# Designing a minibinder against a LysR-family regulator

Our target is a LysR-family transcriptional regulator from Bacillota. The site we are looking at combines an exposed strand, a largely hydrophobic helix face and some polar loops.

Here is the target: MREDLELYKIFHTVAFYKNISHAAESLYISQPAVSKSIKKLETLLDVKLFSRGSKGVILTAEGKIFYEYIQKALHIIADGENVLTELKNKKQGMITIGVSTVLCKYFLLSHLKPFMKQYPEIKIKIINNTTFDTLKNIDQGMIDFGIVSRPFNISPYTFVKLADIQDIFVAEKEYLDSLQIVEPNDIFSKGIFMLLESDNITRQYIDQFLLENNIFIKPEVEINTMDFLIEFAKIGLGITVAIRNFVEKDLTEGTLIEIPVSPPMPTRTVGIIYDKKRTLSIATETFLSYLQSHVLN

And here is our starting binder, 76 residues long: MKYRYIPVPFLFADGTPSDSSDPDLAIVTFSEAARNSSRLRRILRFLRRKGFAPIGFDEDTNTYYFVFDEEYLRQQ

The predicted pose of the binder on its target:
Amino acid sequence: MREDLELYKIFHTVAFYKNISHAAESLYISQPAVSKSIKKLETLLDVKLFSRGSKGVILTAEGKIFYEYIQKALHIIADGENVLTELKNKKQGMITIGVSTVLCKYFLLSHLKPFMKQYPEIKIKIINNTTFDTLKNIDQGMIDFGIVSRPFNISPYTFVKLADIQDIFVAEKEYLDSLQIVEPNDIFSKGIFMLLESDNITRQYIDQFLLENNIFIKPEVEINTMDFLIEFAKIGLGITVAIRNFVEKDLTEGTLIEIPVSPPMPTRTVGIIYDKKRTLSIATETFLSYLQSHVLN
Amino acid sequence: MKYRYIPVPFLFADGTPSDSSDPDLAIVTFSEAARNSSRLRRILRFLRRKGFAPIGFDEDTNTYYFVFDEEYLRQQ
Repeated sequence: MREDLELYKIFHTVAFYKNISHAAESLYISQPAVSKSIKKLETLLDVKLFSRGSKGVILTAEGKIFYEYIQKALHIIADGENVLTELKNKKQGMITIGVSTVLCKYFLLSHLKPFMKQYPEIKIKIINNTTFDTLKNIDQGMIDFGIVSRPFNISPYTFVKLADIQDIFVAEKEYLDSLQIVEPNDIFSKGIFMLLESDNITRQYIDQFLLENNIFIKPEVEINTMDFLIEFAKIGLGITVAIRNFVEKDLTEGTLIEIPVSPPMPTRTVGIIYDKKRTLSIATETFLSYLQSHVLN
Repeated sequence: MKYRYIPVPFLFADGTPSDSSDPDLAIVTFSEAARNSSRLRRILRFLRRKGFAPIGFDEDTNTYYFVFDEEYLRQQ
């Protein structure tokens, strides 16, 4: 408790960037000042927190343990500062949200303008994240909550359902016709598949469905964004999986055709996710209540 | 029209994995069967026309890395 908080902030920043030069830039101090502060901290604690790596600095085993505690401590201090801000101005606050581009478009964007009109002193910051990166940012205290497809393991989180979604197999009409299938499930032996990368939560649901139904496919193309997969399917490059809501216009216009595989993929949920142990700010609770009352199932 | 590759180590040189959630980053992997296919060429061309400049290639995983760049888009 006698340690200068600045030493802990410098330690955290060096650990985050894994680079003294980047940490110095972020902190607006010199590299020698960063190095001196780290050495001072290590001397005071009588432990090595960093070692030299070929590409800069890396945390020691003791450094990794200490980083977790310091990250939580800095988060708690920031939360306390936010509480004071809210006490001074009942309708003021900042809400930081982690959400993917497509989920933002379909479940968040239409509600932002009306909410900001009703609460003009609440600021909303959106960080564009995958589900995995959203969970990481929740754990690190970088966001207040996320909007995600439900992760398979939510044990440390609170998850509040907003909507159900349906994954569907789609392709362009001429491509599908060229396969000369007799029944929809023939696509699994005859079709070229283009899927999201294996780390993507939507891809994990697809893989689970395939496994449960003893279906084996090897995608020819894997990419990190659903928007490009949809575009590739629309120009006849193969079969992909999309969320029905995101392709409704394409289905109506006939630029994509749903392939009614049997059994259909199960429905899954999109919802709000945040740290189970976190006390949400008044601004955050206000916005979550707004979303829950205005987003239909 | 210039076409630049930045070595993949630049994206991973700081020990941080590429951020697949970055809207300006496209990461596409092709199966070995697709390595020299017309489908591969069409996809790479599509990305370039959308302003995604190639910045790396990982031969071991057959993975292409692109970043959106407004200056590159104007050159397309």

Every structure and binding outcome here is a computer prediction, with nothing measured at the bench.

The binder's first strand pairs with the target's backbone at Glu220, Glu222 and Asn224. Its first helix lies against target Phe228, Phe232 and Leu237, and a loop reaches toward target Asn128. Each mutant is made from, and compared with, the best binder so far, which we call the incumbent. All substitutions are in the binder.

## 1. Positions 27 and 52

We begin with isoleucine 27 to serine and phenylalanine 52 to leucine. By the model, this mutant is far less likely to bind. In the incumbent, Ile27 of the first strand hydrogen-bonds through its backbone to target Asn224 and rests against it, while Phe52 of the second strand meets target Phe228. The mutant cannot be placed reliably. Smaller side chains may weaken both contacts, but we cannot separate their effects.

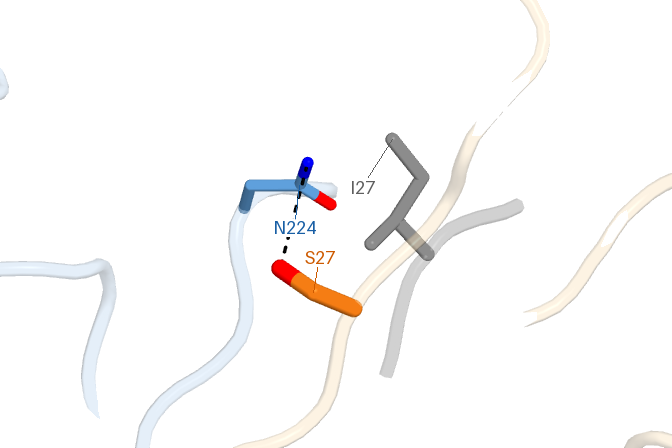
Isoleucine 27 to serine beside target Asn224, with the old side chain gray, the new one orange and the target blue. In every panel, a dashed line is a polar contact in that particular model; the text follows the consensus of the predictions, so the two can differ.

## 2. Positions 3, 13, 33 and 75

Next come tyrosine 3 to phenylalanine, alanine 13 to serine, alanine 33 to glycine and glutamine 75 to arginine. The model finds binding less likely. Position 75 is in the second helix, the others are in loops, and none touches the target steadily before or after. The binder shifts, but the contacts do not explain the loss.

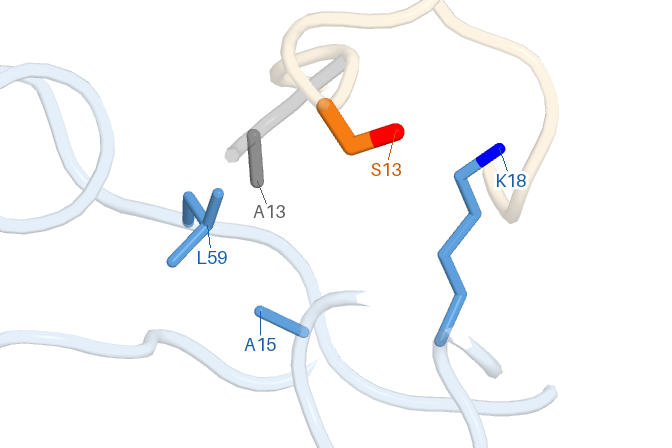
Alanine 13 to serine, with the old binder overlaid on the new pose, near target Ala15, Lys18 and Leu59.

## 3. Positions 19 and 34

Now take aspartate 19 to methionine and alanine 34 to valine, both in loops. This pair is predicted to make binding less likely. Met19 removes a negative charge near target Asp133 but finds no steady partner, and Val34 touches target Glu220 as alanine did.

The binder moves, bringing its Leu47 against target Phe232. However, binder Phe30 leaves target Val221, and binder Arg39 loses its salt bridge to target Glu220. Those losses plausibly outweigh any relief from charge repulsion.

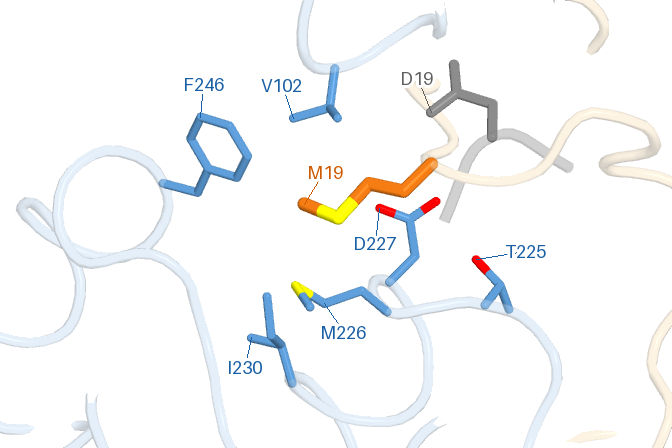
Aspartate 19 to methionine, with the old binder overlaid on the new pose, near target residues including Thr225, Met226 and Asp227.

## 4. Positions 21, 26 and 28

This mutant combines serine 21 to alanine, alanine 26 to serine and valine 28 to proline. Its modelled chance of binding falls sharply. Ser21 had hydrogen-bonded from its loop to the backbone of target Asn128. In the first strand, Ala26 had grazed target Asn224 and Phe228, and Val28 had rested on target Ile223.

No dependable pose emerges. Proline lacks a backbone amide hydrogen and often distorts strands, so it is a reasonable suspect, though untested alone.

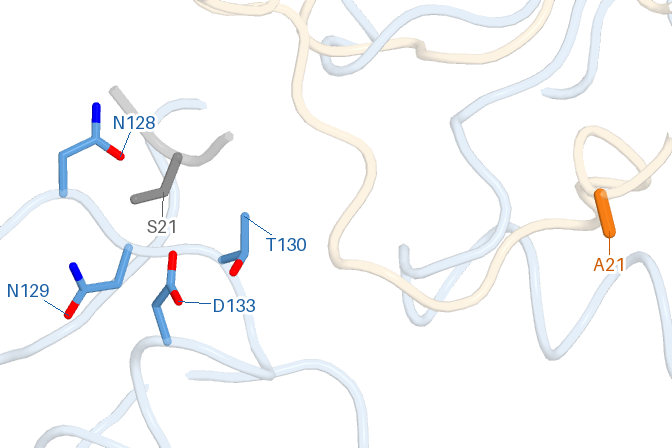
Serine 21 to alanine, with the mutant overlaid on the earlier pose, beside target Asn128, Asn129, Thr130 and Asp133.

## 5. Positions 14 and 30

What about aspartate 14 to glutamate with phenylalanine 30 to isoleucine? Binding becomes less likely, by the model. Loop position 14 has no steady contact either way, and Ile30 keeps the strand's contact with target Val221. As the pose shifts, binder Ala26 gains target Phe228 while binder Ile43 loses target Leu237. Perhaps the larger ring helps position the helix.

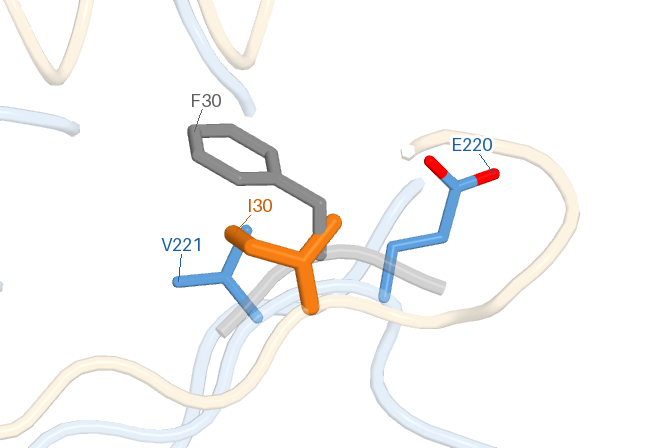
Phenylalanine 30 to isoleucine beside target Glu220 and Val221.

## 6. Positions 42 and 46

In the first helix, we have arginine 42 to lysine and phenylalanine 46 to tyrosine. The model rates this mutant about as likely to bind, and the incumbent stays. In a shifted pose, Lys42 still touches target Leu237 but lacks arginine's hydrogen bond to the backbone of target Ile235. Tyr46 keeps the ring against target Phe228, Glu231 and Phe232. Both substitutions may be neutral, or they may cancel.

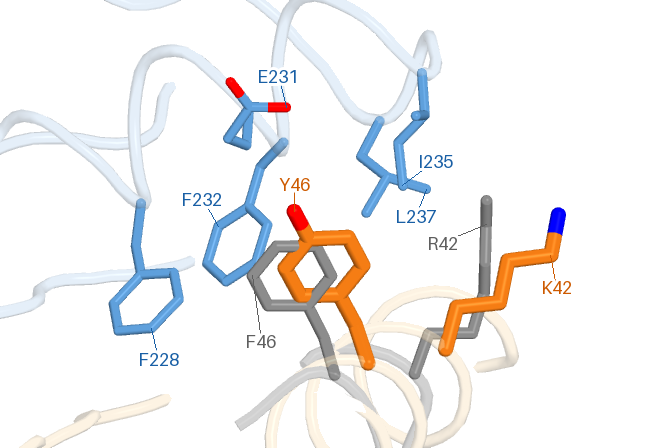
Phenylalanine 46 to tyrosine and arginine 42 to lysine, with target Phe228, Glu231, Phe232, Ile235 and Leu237.

## 7. Positions 29, 30, 39 and 52

Here we change threonine 29 to aspartate, phenylalanine 30 to tryptophan, arginine 39 to lysine and phenylalanine 52 to tyrosine. The prediction is a mutant much less likely to bind. All four original residues touched the target: Thr29 paired with its Glu222 backbone, the rings met its Val221 and Phe228, and Arg39 reached from the helix to its Ile192, Glu220 and Leu237.

Without a trustworthy pose, we can only infer causes. Aspartate may be repelled by this acidic strand, and lysine may not reproduce arginine's hydrogen bonding.

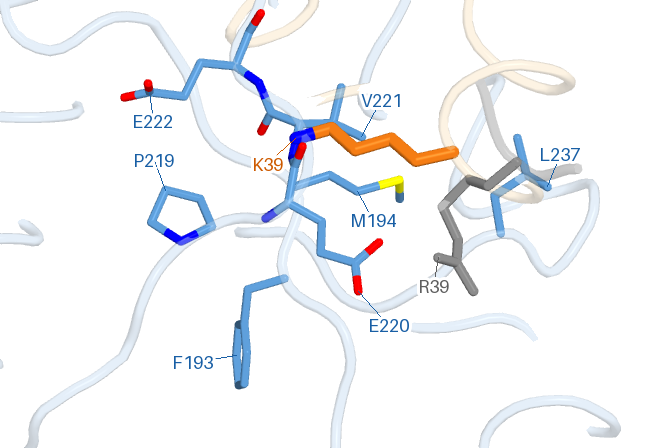
Arginine 39 to lysine, with the mutant overlaid on the earlier pose, among target residues including Glu220, Val221 and Leu237.

## 8. Positions 16 and 21

With threonine 16 to serine and serine 21 to glycine, both in a loop, the design is less likely to bind, by the model. Position 16 has no steady partner in either form. Gly21 gives up serine's hydrogen bond to target Asn128 and its contacts with target Asn129 and Thr130, and the binder moves. In this setting, the loop may have lost a useful tether.

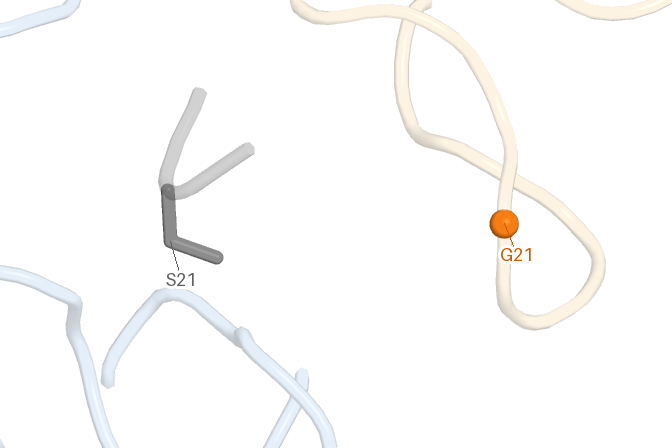
Serine 21 to glycine, with the old binder overlaid on the new pose and no target residue near enough to draw.

## 9. Positions 13, 20, 21 and 39

Consider alanine 13 to glutamate, serine 20 to phenylalanine, serine 21 to tyrosine and arginine 39 to glutamine. Binding is computed to be far less likely, and no convincing placement appears. Ala13 had no steady contact, but Ser20 had hydrogen-bonded to target Glu197, and Ser21 to target Asn128. Bulky rings may crowd that polar patch, and neutral glutamine cannot form the salt bridge to target Glu220.

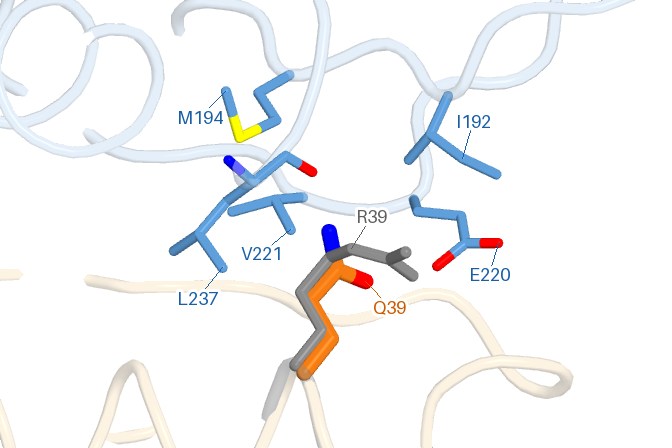
Arginine 39 to glutamine, with the mutant overlaid on the earlier pose, near target residues including Ile192, Glu220 and Leu237.

## 10. Positions 13, 27, 50 and 52

Our next substitutions are alanine 13 to glycine, isoleucine 27 to leucine, lysine 50 to glutamate and phenylalanine 52 to leucine. The model makes this mutant far less likely to bind and leaves its pose uncertain. Ala13 had no steady partner, and helix residue Lys50 only brushed target Phe228. As in the first mutant, we have altered both Ile27, against target Asn224, and Phe52, against target Phe228, which suggests that at least one matters.

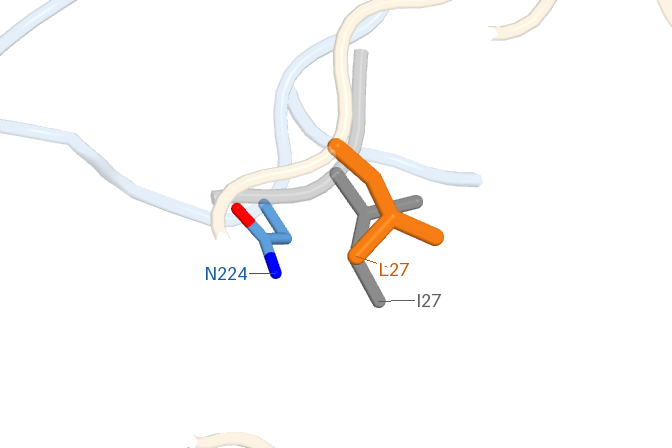
Isoleucine 27 to leucine beside target Asn224.

## 11. Positions 47 and 50

Back in the first helix, we try leucine 47 to isoleucine and lysine 50 to methionine. This mutant is more likely to bind, by the model. The pose adjusts, and where Leu47 touched target Phe228, Ile47 also reaches target Phe232. Met50 settles against target Phe228, which lysine only skimmed. Fuller hydrophobic coverage of these rings is a plausible explanation. Both substitutions pass into the new incumbent.

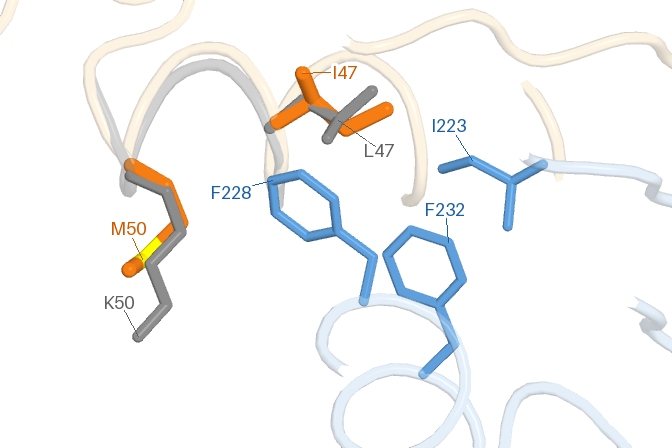
Leucine 47 to isoleucine and lysine 50 to methionine, with the old binder overlaid on the new pose, near target Ile223, Phe228 and Phe232.

## 12. Positions 10, 18 and 46

To that design we add phenylalanine 10 to threonine, serine 18 to tyrosine and phenylalanine 46 to tyrosine. Predicted binding becomes more likely, and we keep all three. Loop positions 10 and 18 make no steady target contact before or after. Tyr46 preserves the ring's packing and adds a hydrogen bond to target Glu231.

That bond was absent in mutant 6, so the altered helix may now position the hydroxyl better. The loop substitutions could also contribute.

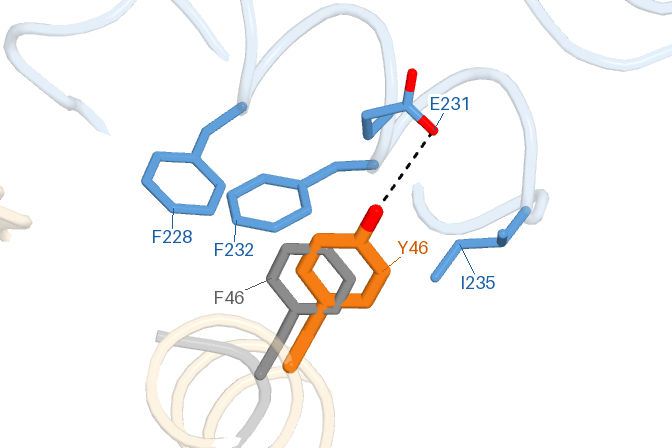
Phenylalanine 46 to tyrosine among target Phe228, Glu231, Phe232 and Ile235.

## 13. Positions 11, 16, 19 and 21

Now come leucine 11 to serine, threonine 16 to serine, aspartate 19 to asparagine and serine 21 to glycine. The model judges this mutant more likely to bind, and it becomes the incumbent. Loop positions 11 and 16 remain without steady partners. Asn19 removes the like charge near target Asp133 and lightly touches that region. Ser21, which by now met target Thr130 and hydrogen-bonded to target Asp133, gives way to a glycine with only glancing contacts.

Remember that the substitutions at 16 and 21 lost in mutant 8, and that mutant 3 lost despite removing the same charge. Charge relief may help when the replacement stays polar, but the rest of the binder differs too.

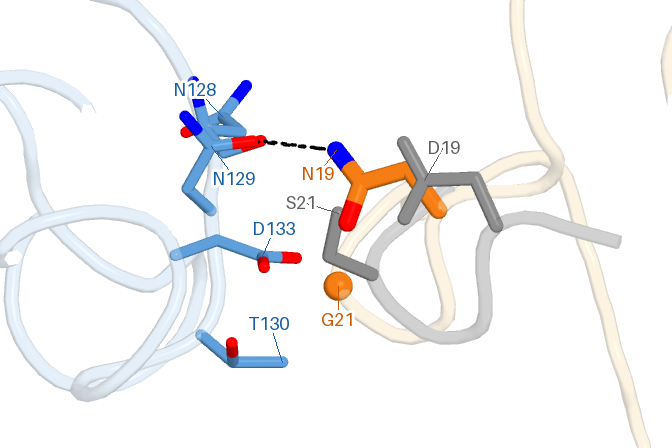
Serine 21 to glycine and aspartate 19 to asparagine beside target Asn128, Asn129, Thr130 and Asp133.

## 14. Positions 25, 26, 39 and 52

Take leucine 25 to isoleucine, alanine 26 to leucine, arginine 39 to glutamine and phenylalanine 52 to histidine. By the model, binding is much less likely. In the strands, Ile25 keeps the backbone hydrogen bond to target Asn224, Leu26 gains packing against target Ile223 and Phe228, and His52 still meets that same ring. Gln39 holds the backbone of target Leu237 but loses target Ile192 and the Glu220 salt bridge.

As the binder shifts, its Ser20 loses hydrogen bonds to target Glu197 and Asn224, and its Ala34 leaves target Glu220. The added packing apparently cannot compensate.

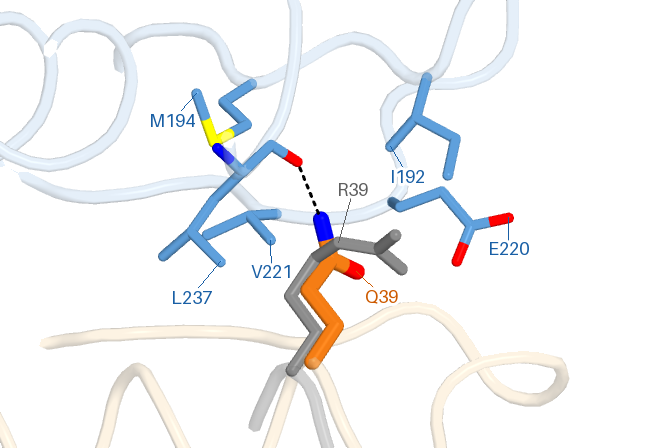
Arginine 39 to glutamine near target Ile192, Met194, Glu220, Val221 and Leu237.

## What this target wants

Our best design is mutant 13, which also carries the substitutions of mutants 11 and 12. The model rates it far more likely to bind than the start and is confident of its interface.

Here is its sequence: MKYRYIPVPTSFADGSPYNSGDPDLAIVTFSEAARNSSRLRRILRYIRRMGFAPIGFDEDTNTYYFVFDEEYLRQQ

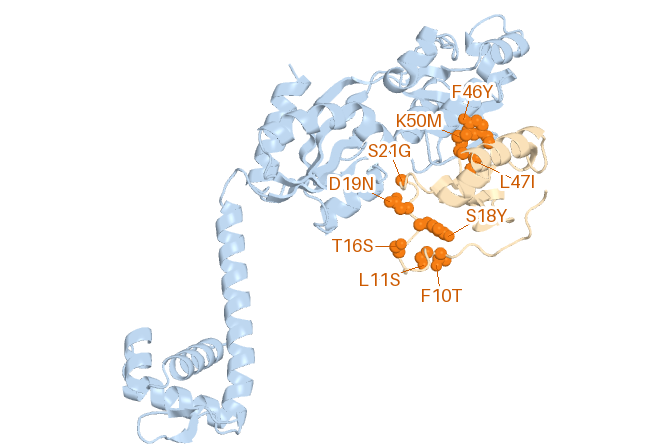
The whole final complex, with the target pale blue, the binder pale orange and side chains that differ from the start as orange spheres.

So what do the predictions favor? First, they favor backbone pairing from binder Ile27, Thr29 and Ser31 to target Asn224, Glu222 and Glu220, with hydrophobic Val28 and Phe30 against target Ile223 and Val221. Second, they favor covering target Phe228 and Phe232 with aliphatic or aromatic side chains: binder Ile43, Ile47, Met50 and Phe52, plus Tyr46, which also hydrogen-bonds to target Glu231. Third, they favor polar partners around the edge: binder Arg39 for target Glu220, Ser20 for target Glu197, and perhaps a neutral Asn19 near target Asp133.

The cautions are inferences, because every mutant changed several residues. The predictions argue against proline or added negative charge in the pairing strand, against bulky rings at binder positions 20 and 21, and against replacing the binder's Ile27, Phe30, Arg39 or Phe52.